The target is a putative phosphoglycerate mutase from Pseudomonadota.

Target sequence: MTTPARTFYGLRHGATDWNREGRFQGRTDNPLNEDGLRQAHEAVDMLRGAGISRIVASPLARAARTAEIIAAAISVPLAIDDGIIEFDFGSFEGLPVRDLMIKHGVKSATGLVSILPADGESWDAMTKRSLACVSAWLDRHPGDDLLFVCHDAVMQGMANALCGSYFKNSHGTPFRYVREQAQWRVEQVVTSDRYSPSPPAT

Starting nanobody, numbered sequentially along the chain: QVQLVESGGGLVQPGGSLRLSCAASGFTFSDYFMTWVRQAPGKGPEWIAVIGVEGIILRTDSTKGRFTISRDNAKNTLYLQMTSLKPEDTALYYCAKFGIEGLRRPYRGPGTQVTVSS

Predicted starting complex, target first:
């Protein structure tokens, strides 16, 4: 597993209609809805002063559009990289998440990972390609503070691999993957008037 | 149904200029990044440039400085302004909705042929 050399930022794209409907959304190329556009603009405000100097986005429309809004507003370069594209849910694509959880007796996101279909992508494969992508960008741009605009599964896979835990990942809410020596934590990016330390790993 | 119709190609002498157009329909054009791709005989497809909804441009180095991508969201139209054309620019040019499968799922229309020859 490739480990990123330093701290980086992650952002889940703004909402789409499938997010509102509670459907598995991986490779289906849905655009942002009105809430999603608003969330992208709100993310600009949360990221002012964070020192972001370069943005890398997933090629999916919802992520690319979120990233474009932010890149234009803070005047930084934008790139697209397939390495942080969302998980391929295979035959689950478009199905109601709640119905599948009930069918398989799953009560939590951890349990949901265990029932993902074999006909899509493996969780480990997604995690490896995502960390490799982040690591390569950090290595190519050693003076940059990088924001990766991507997806919930990608961000959770990285968090689990680096920190050993999952986290609540709201649309358009920026997070920092903080490296301190050999340890990692994920923390929400907050405005200058607030500090919220990451909870301990469980 | 997504439709992309390219036009503006033709035969041009080296050093010449062409402006390609791509009329889009069947989807909300202003929701998507758009791209121009070319395919020369005996070669694989090559992405030339990608343009975002509000005009952020992503480029490869191969045509830097000679080709300019642009879009008109009100007319659902994508453009490629080509200048200083060279024989190696001879190719079939087509536009595409940018996405995960880029070159693997190209628009199936005929594209527009650009031939640079003395």
């Amino acid at each position: 597993m490739t480990t990123p050399a330093r701290t980086f930022y992650g952002l889940r794209h703004g909402a789409t209609d499938w997010n509102r409907e509670g459907r598995f959304q991986g490779r289906t190329d849905n655009p942002l809805n009105e809430d999603g556009l608003r969330q992208a603009h709100e993310a600009v405000d949360m990221l002012r002063g964070a020192g972001i100097s370069r943005i890398v986005a997933s090629p999916l429309a919802r992520a690319a559009r979120t990233a474009e809004i932010i890149a234009a507003a803070i005047s930084v370069p934008l790139a697209i990289d397939d390495g942080i594209i969302e998980f391929d849910f295979g035959s689950f694509e478009g199905l109601p998440v709640r119905d599948l959880m009930i069918k398989h007796g799953v009560k939590s996101a951890t349990g949901l990972v265990s029932i993902l279909p074999a006909d899509g992508e493996s969780w480990d494969a997604m995690t490896k390609r995502s960390l490799a992508c982040v690591s390569a960008w950090l290595d190519r741009h050693p003076g940059d503070d990088l924001l990766f605009v991507c997806h919930d599964a990608v961000m959770q896979g990285m968090a689990n691999a680096l920190c050993g835990s999952y986290f609540k990942n709201s649309h358009g809410t920026p997070f920092r993957y903080v490296r301190e020596q050999a340890q990692w934590r994920v923390e929400q990016v907050v405005t200058s008037d607030r500090y919220s330390p990451s909870p301990p790993a469980t | 149904q997504v439709q992309l119709v390219e036009s503006g190609g033709g035969l041009v002498q080296p050093g010449g200029s062409l402006r390609l157009s791509c009329a889009a329909s069947g989807f909300t054009f202003s929701d998507y990044f758009m791209t121009w791709v070319r395919q020369a005989p005996g070669k694989g497809p090559e992405w030339i440039a990608v343009i975002g909804v509000e005009g952020i441009i992503l480029r490869t180095d191969s045509t830097k400085g000679r080709f300019t991508i642009s879009r008109d969201n009100a007319k659902n139209t994508l453009y490629l302004q080509m200048t200083s054309l060279k024989p190696e620019d001879t190719a079939l040019y087509y536009c595409a909705k940018f996405g995960i499968e880029g070159l693997r799922r190209p628009y199936r229309g005929p594209g527009t042929q650009v031939t640079v020859s003395s």

All structures and effects on binding described here are computed estimates, untested by experiment.

The first mutant carries G55Y in the binder's CDR2, where the glycine backbone hydrogen-bonds to E68 on a target helix. The substitution seems to enhance predicted affinity, and the mutant becomes the baseline, the design on which further changes are made and judged. The tyrosine only grazes target E68, and binder I56 loses its packing against target L78, so the contacts do not explain the gain.

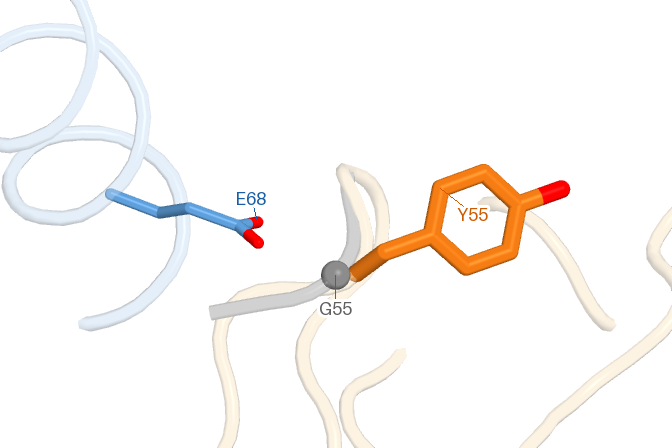
G55Y beside target E68, with the old residue in gray, the new one in orange and the target in blue. The close-ups each come from a single predicted structure, whose polar contacts are dashed; the text goes by what most predictions agree on, which may be fewer bonds.

G52K/I100H alters a CDR2 glycine that lightly touches target E68 and a CDR3 isoleucine that rests on target I85. Adding the pair should make binding much weaker, and the baseline stands. The mutant cannot be placed reliably on the target. A lysine may lack room at position 52, though either substitution could be responsible.

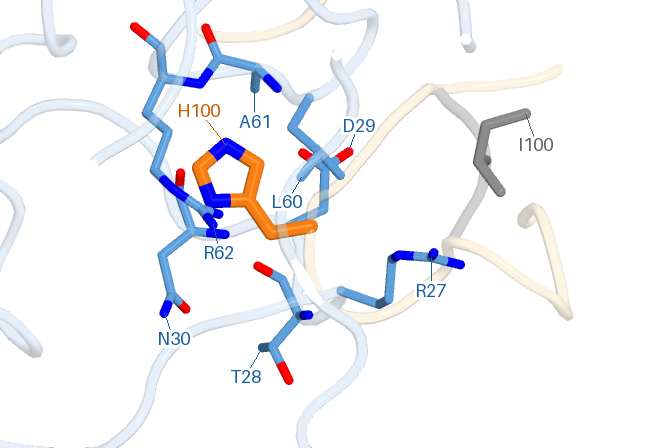
I100H overlaid on the baseline pose, near target R27 to N30 and L60 to R62.

I56K/L58W replaces two aliphatic CDR2 residues. Binder I56 lies against target E68 and A72 and makes a backbone hydrogen bond to E68, while binder L58 meets target I80. Relative to the baseline, the pair is predicted to strongly disfavor complex formation and is dropped. The lysine only skims the target. The tryptophan packs against target L78 and bonds to its backbone, which apparently cannot repay the lost contacts.

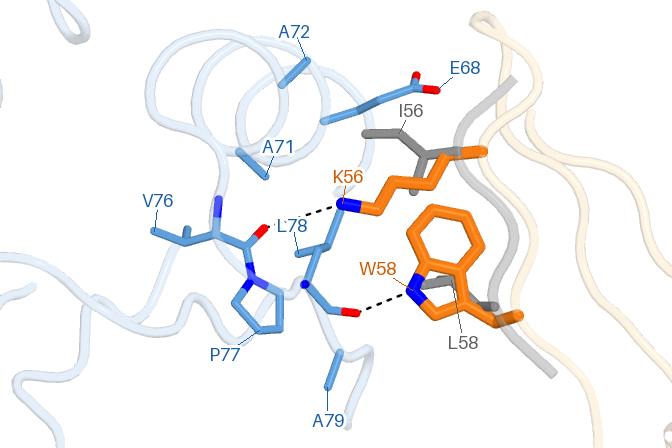
I56K/L58W with target E68, A71, A72 and V76 to A79.

Y32W enlarges a CDR1 tyrosine that hydrogen-bonds to the backbone of target D29 and packs against target P31 and A61. With it in place, computed binding is far weaker than for the baseline, so the tyrosine stays. No dependable model of the complex emerges. The indole is bulkier and lacks the hydroxyl, so it probably cannot reproduce the tyrosine's fit.

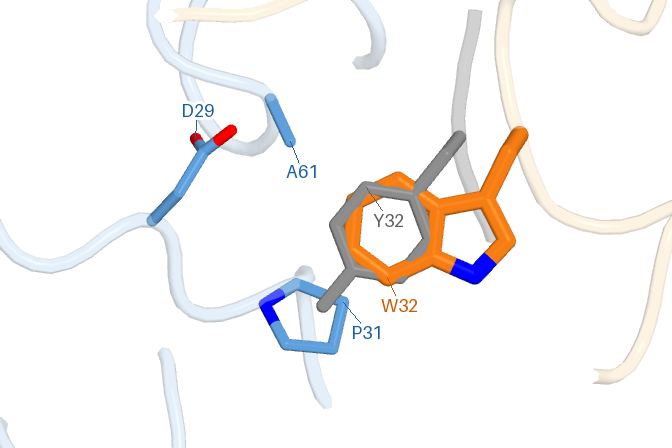
Y32W with target D29, P31 and A61.

Y32V puts a small branched side chain in place of the same tyrosine. It seems to diminish predicted affinity sharply and is not kept. Valine makes no lasting contact, and the binder shifts, its D31 leaving target P31 as its F33 meets target R65. Hydrophobic character alone appears insufficient here without the tyrosine's reach and hydrogen bond.

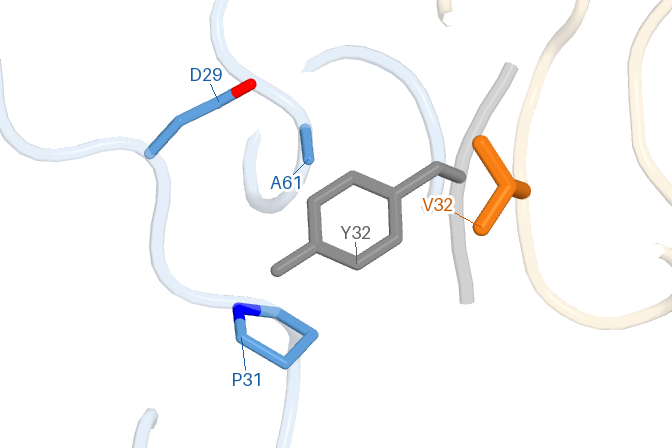
Y32V with target D29, P31 and A61.

Y32P/I100F changes that tyrosine together with the isoleucine that contacts target I85. The pair should make binding much weaker and is set aside. The binding geometry is uncertain. Proline removes the phenol and restricts the backbone, and the other substitutions at position 32 suggest that this could be enough, leaving the effect of phenylalanine unknown.

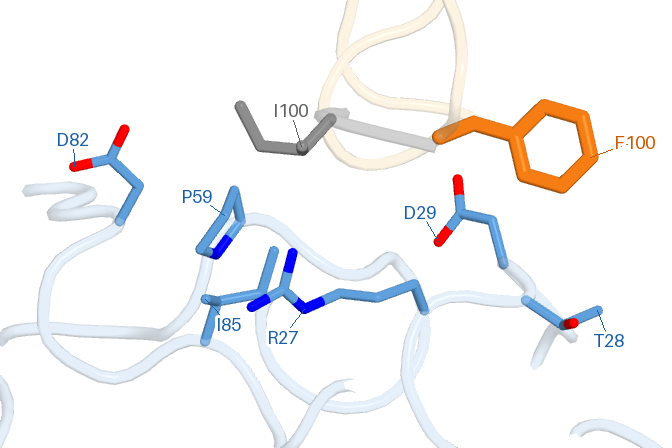
I100F among target R27, T28, D29, P59, D82 and I85.

G52R changes only the glycine at the edge of target E68. Relative to the baseline, it is expected to heavily disfavor complex formation, and glycine is retained. The mutant finds no convincing placement. Although arginine could in principle pair with the glutamate, this position probably has too little space, or needs a backbone shape that glycine adopts most easily.

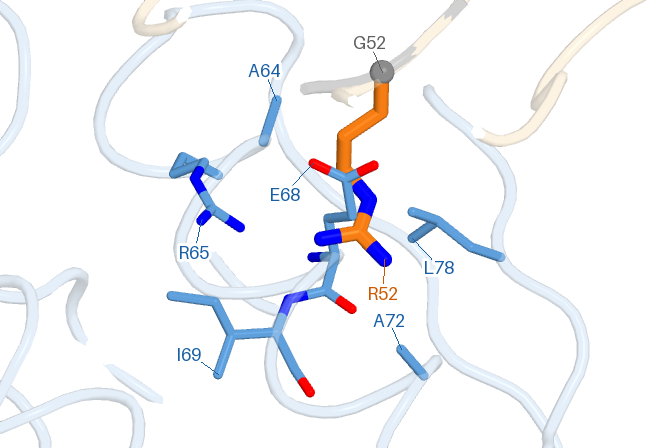
G52R overlaid on the baseline pose, with target A64, R65, E68, I69, A72 and L78.

D31S/F33R alters CDR1, where the aspartate rests on target P31 and the phenylalanine covers target A64 and E68. With both substitutions in place, predicted binding is far weaker, and neither is kept. No trustworthy pose results. Exchanging a flat nonpolar ring for a charge against the helix is a plausible cause, but the serine may contribute.

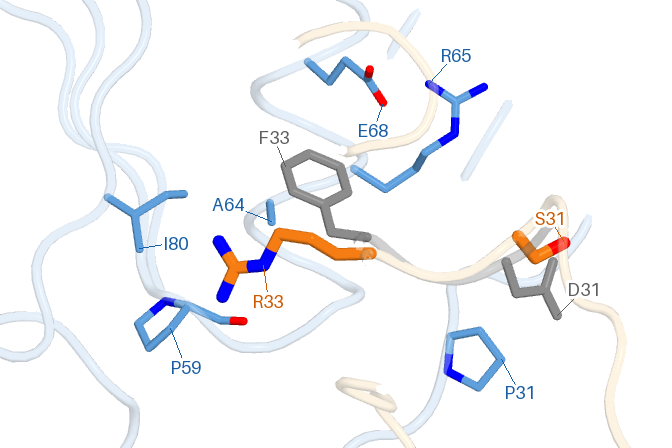
D31S/F33R overlaid on the baseline pose, with target P31, P59, A64, R65, E68 and I80.

G99E adds an acidic side chain to a CDR3 glycine that brushes target D29 and P59. It seems to diminish modeled affinity greatly, and the baseline is unchanged. The complex is too uncertain to show contacts. Glutamate might crowd the interface, repel target D29 or distort the binder's loop.

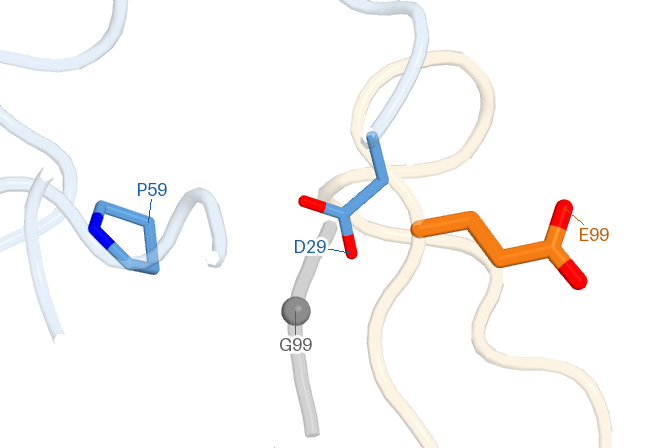
G99E overlaid on the baseline pose, beside target D29 and P59.

I56R replaces the isoleucine that lies on target E68 and A72. Adding it should make binding much weaker, so it is discarded. Arginine packs against target E68 and L78, but the backbone hydrogen bond and the A72 contact disappear, and binder E101 comes close to the like charge of target D29. Together with the earlier lysine mutant, this suggests that a long cation suits position 56 poorly despite the nearby acid.

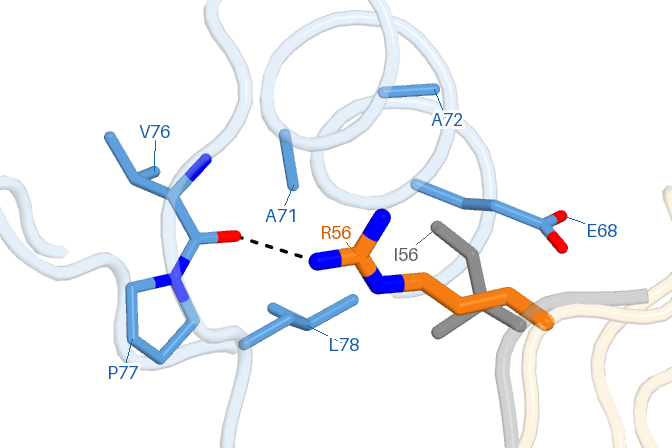
I56R with target E68, A71, A72 and V76 to L78.

E54L/F98L spans two loops. The CDR2 glutamate forms a salt bridge with target R65 and also contacts target E68, while the CDR3 phenylalanine sits on target P59 and I80. The pair is predicted to favor complex formation and becomes the new baseline. Binder L54 keeps the backbone hydrogen bond to target E68 and packs against E68 and I69, and binder L98 retains both of the ring's partners. The salt bridge is gone, as is the backbone bond from binder I56. Better nonpolar fit may outweigh these losses, but neither leucine can be credited alone.

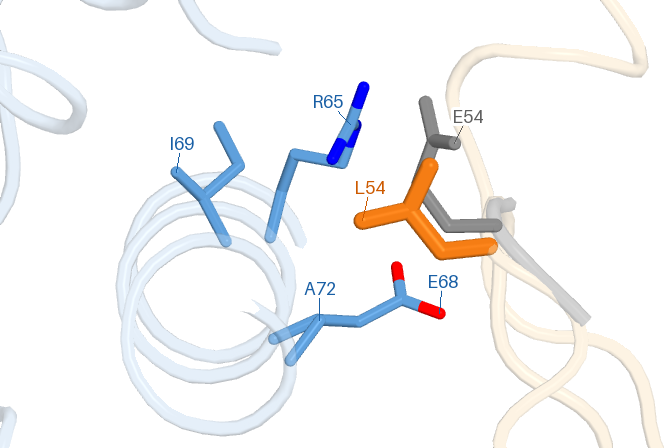
E54L with target R65, E68, I69 and A72.

I100Y places a phenol where isoleucine touches target I85. With it in place, computed binding is about the same as for the baseline, which stays as it is. The tyrosine reaches target R27 and D82 as well as I85. The wider contact brings no evident benefit, perhaps because covering charged groups costs as much as the packing returns.

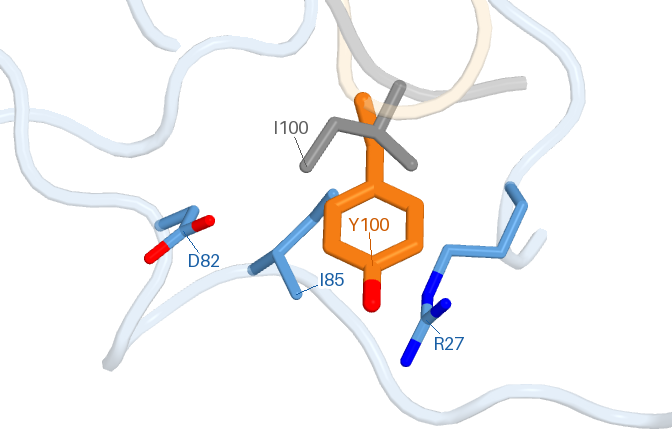
I100Y with target R27, D82 and I85.

I56P/I100Y/E101R combines that tyrosine with changes to binder I56, which rests on target E68 and A72, and binder E101, which has no stable partner. The trio seems to enhance predicted affinity and is carried forward. The tyrosine now packs against target R27, P59, L60 and I85, and the arginine's backbone hydrogen-bonds to target D82. Proline makes no persistent contact, yet CDR2 settles differently. Binder Y55 gains target A72 and binder I57 gains target L78, while binder L54 and L58 give up their packing. Proline may reshape the loop, and arginine may suit the acidic surroundings better than glutamate, but their contributions cannot be separated.

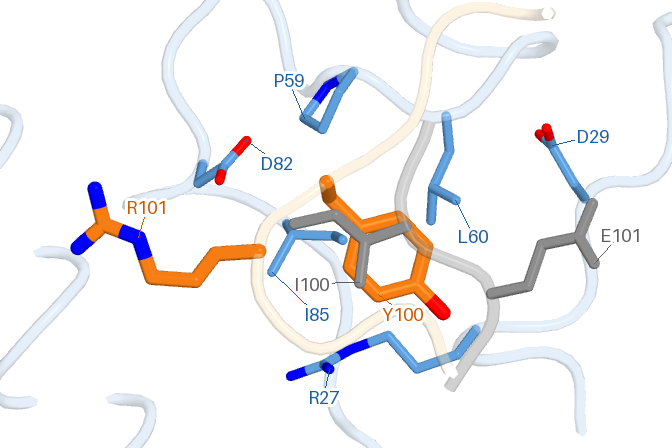
I100Y/E101R with target R27, D29, P59, L60, D82 and I85.

Y55G/L98Y removes a tyrosine that now touches target A72 and bonds through its backbone to target E68, and enlarges the leucine on target P59 and I80. Adding the pair should make binding much weaker, and the baseline holds. Glycine scarcely reaches target E68, though binder L54 regains packing there. Binder Y98 keeps the leucine's partners, but its neighbor Y100 loses target P59, and binder R101 loses its bond to target D82. Both changes may cost something, one by undoing an earlier gain and the other by displacing CDR3.

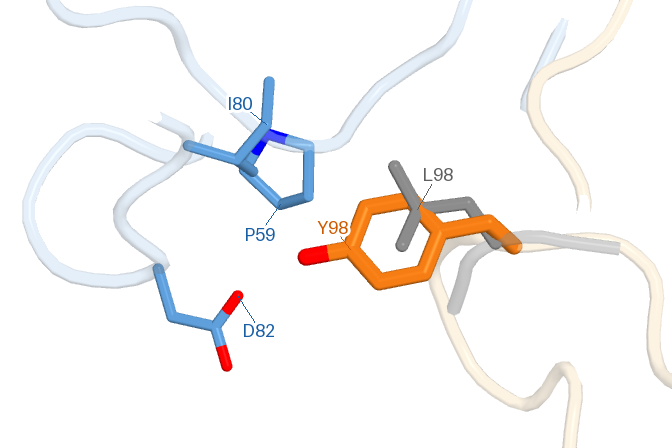
L98Y with target P59, I80 and D82.

V53D/I57F alters a CDR2 valine that lies against target R65, with its backbone bonded to target E68, and the isoleucine on target L78. Relative to the baseline, the pair is expected to strongly disfavor complex formation and is not adopted. No reliable arrangement is found. Aspartate could be repelled by target E68, or phenylalanine could be too bulky for its site.

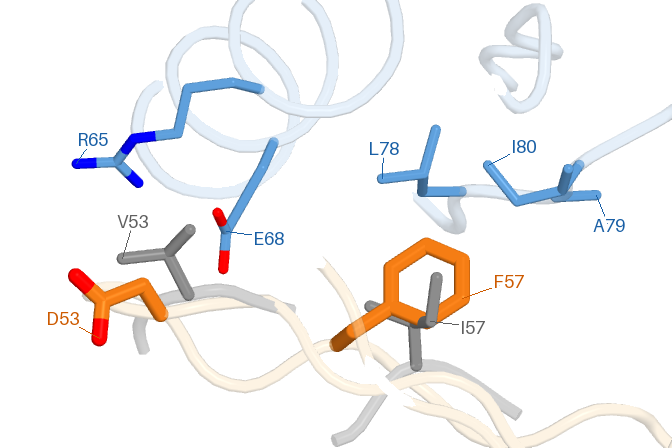
V53D/I57F with target R65, E68, L78, A79 and I80.

F33V/V53H/G99W changes the same valine, the phenylalanine now spanning target A64, E68, L78 and I80, and the glycine close to target P59 and D82. With all three in place, predicted binding is far weaker than for the baseline, which is retained. The pose is unresolved. Shrinking a central ring could leave a cavity, while the two larger residues could clash.

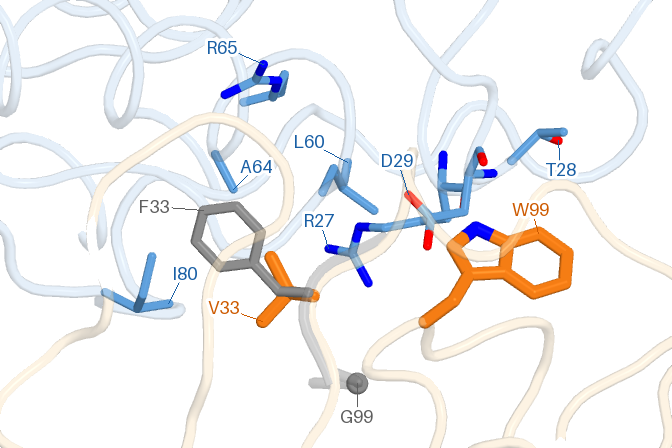
F33V/G99W overlaid on the baseline pose, with target R27 to D29, L60, A64, R65 and I80.

F33Y/G52A/L98F adds a hydroxyl to that central ring and a methyl to the glycine near target E68, and restores phenylalanine over target P59 and I80. The combination seems to diminish predicted affinity severely and is rejected. It yields no well-defined complex. Earlier baselines accommodate binder F98, so suspicion falls on tight space at positions 33 and 52, though neither change is tested alone.

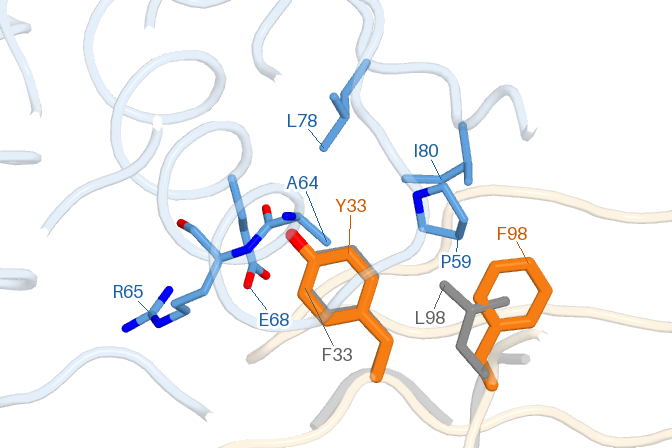
F33Y/L98F overlaid on the baseline pose, with target P59, A64, R65, E68, L78 and I80.

The best design overall carries E54L/G55Y/I56P/F98L/I100Y/E101R. It is predicted to bind far better than the starting nanobody, and its interface is modeled with confidence.

Final sequence: QVQLVESGGGLVQPGGSLRLSCAASGFTFSDYFMTWVRQAPGKGPEWIAVIGVLYPILRTDSTKGRFTISRDNAKNTLYLQMTSLKPEDTALYYCAKLGYRGLRRPYRGPGTQVTVSS

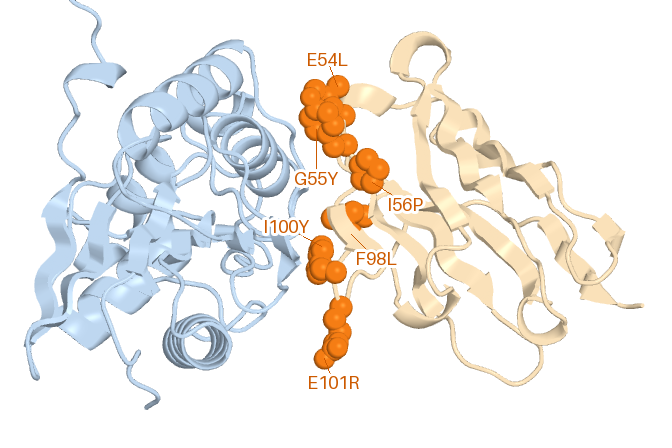
The final complex, with the target in pale blue, the binder in pale orange and side chains that differ from the start as orange spheres.

The predictions favor a binder that meets this target with largely nonpolar side chains and hydrogen bonds involving the backbone. In CDR1, that means tyrosine at 32 to reach the backbone of target D29, and probably phenylalanine at 33 to cover target A64, E68, L78 and I80. In CDR2, the backbone of residues 53 to 55 holds target E68, while valine at 53, tyrosine at 55 and isoleucine at 57 pack against target R65, A72 and L78, respectively. In CDR3, leucine at 98 covers target P59 and I80 and is favored together with leucine at 54. Tyrosine at 100 spreads across the target's loops, but shows a gain only alongside proline at 56 and arginine at 101.

The predictions argue against replacing binder Y32, putting large side chains on the glycines at 52 and 99, or placing a long cation at 56. Changes at 33 and 53 also fare poorly, though they appear only in combinations. Around target E68, close fit and backbone hydrogen bonding seem to count for more than an opposing charge.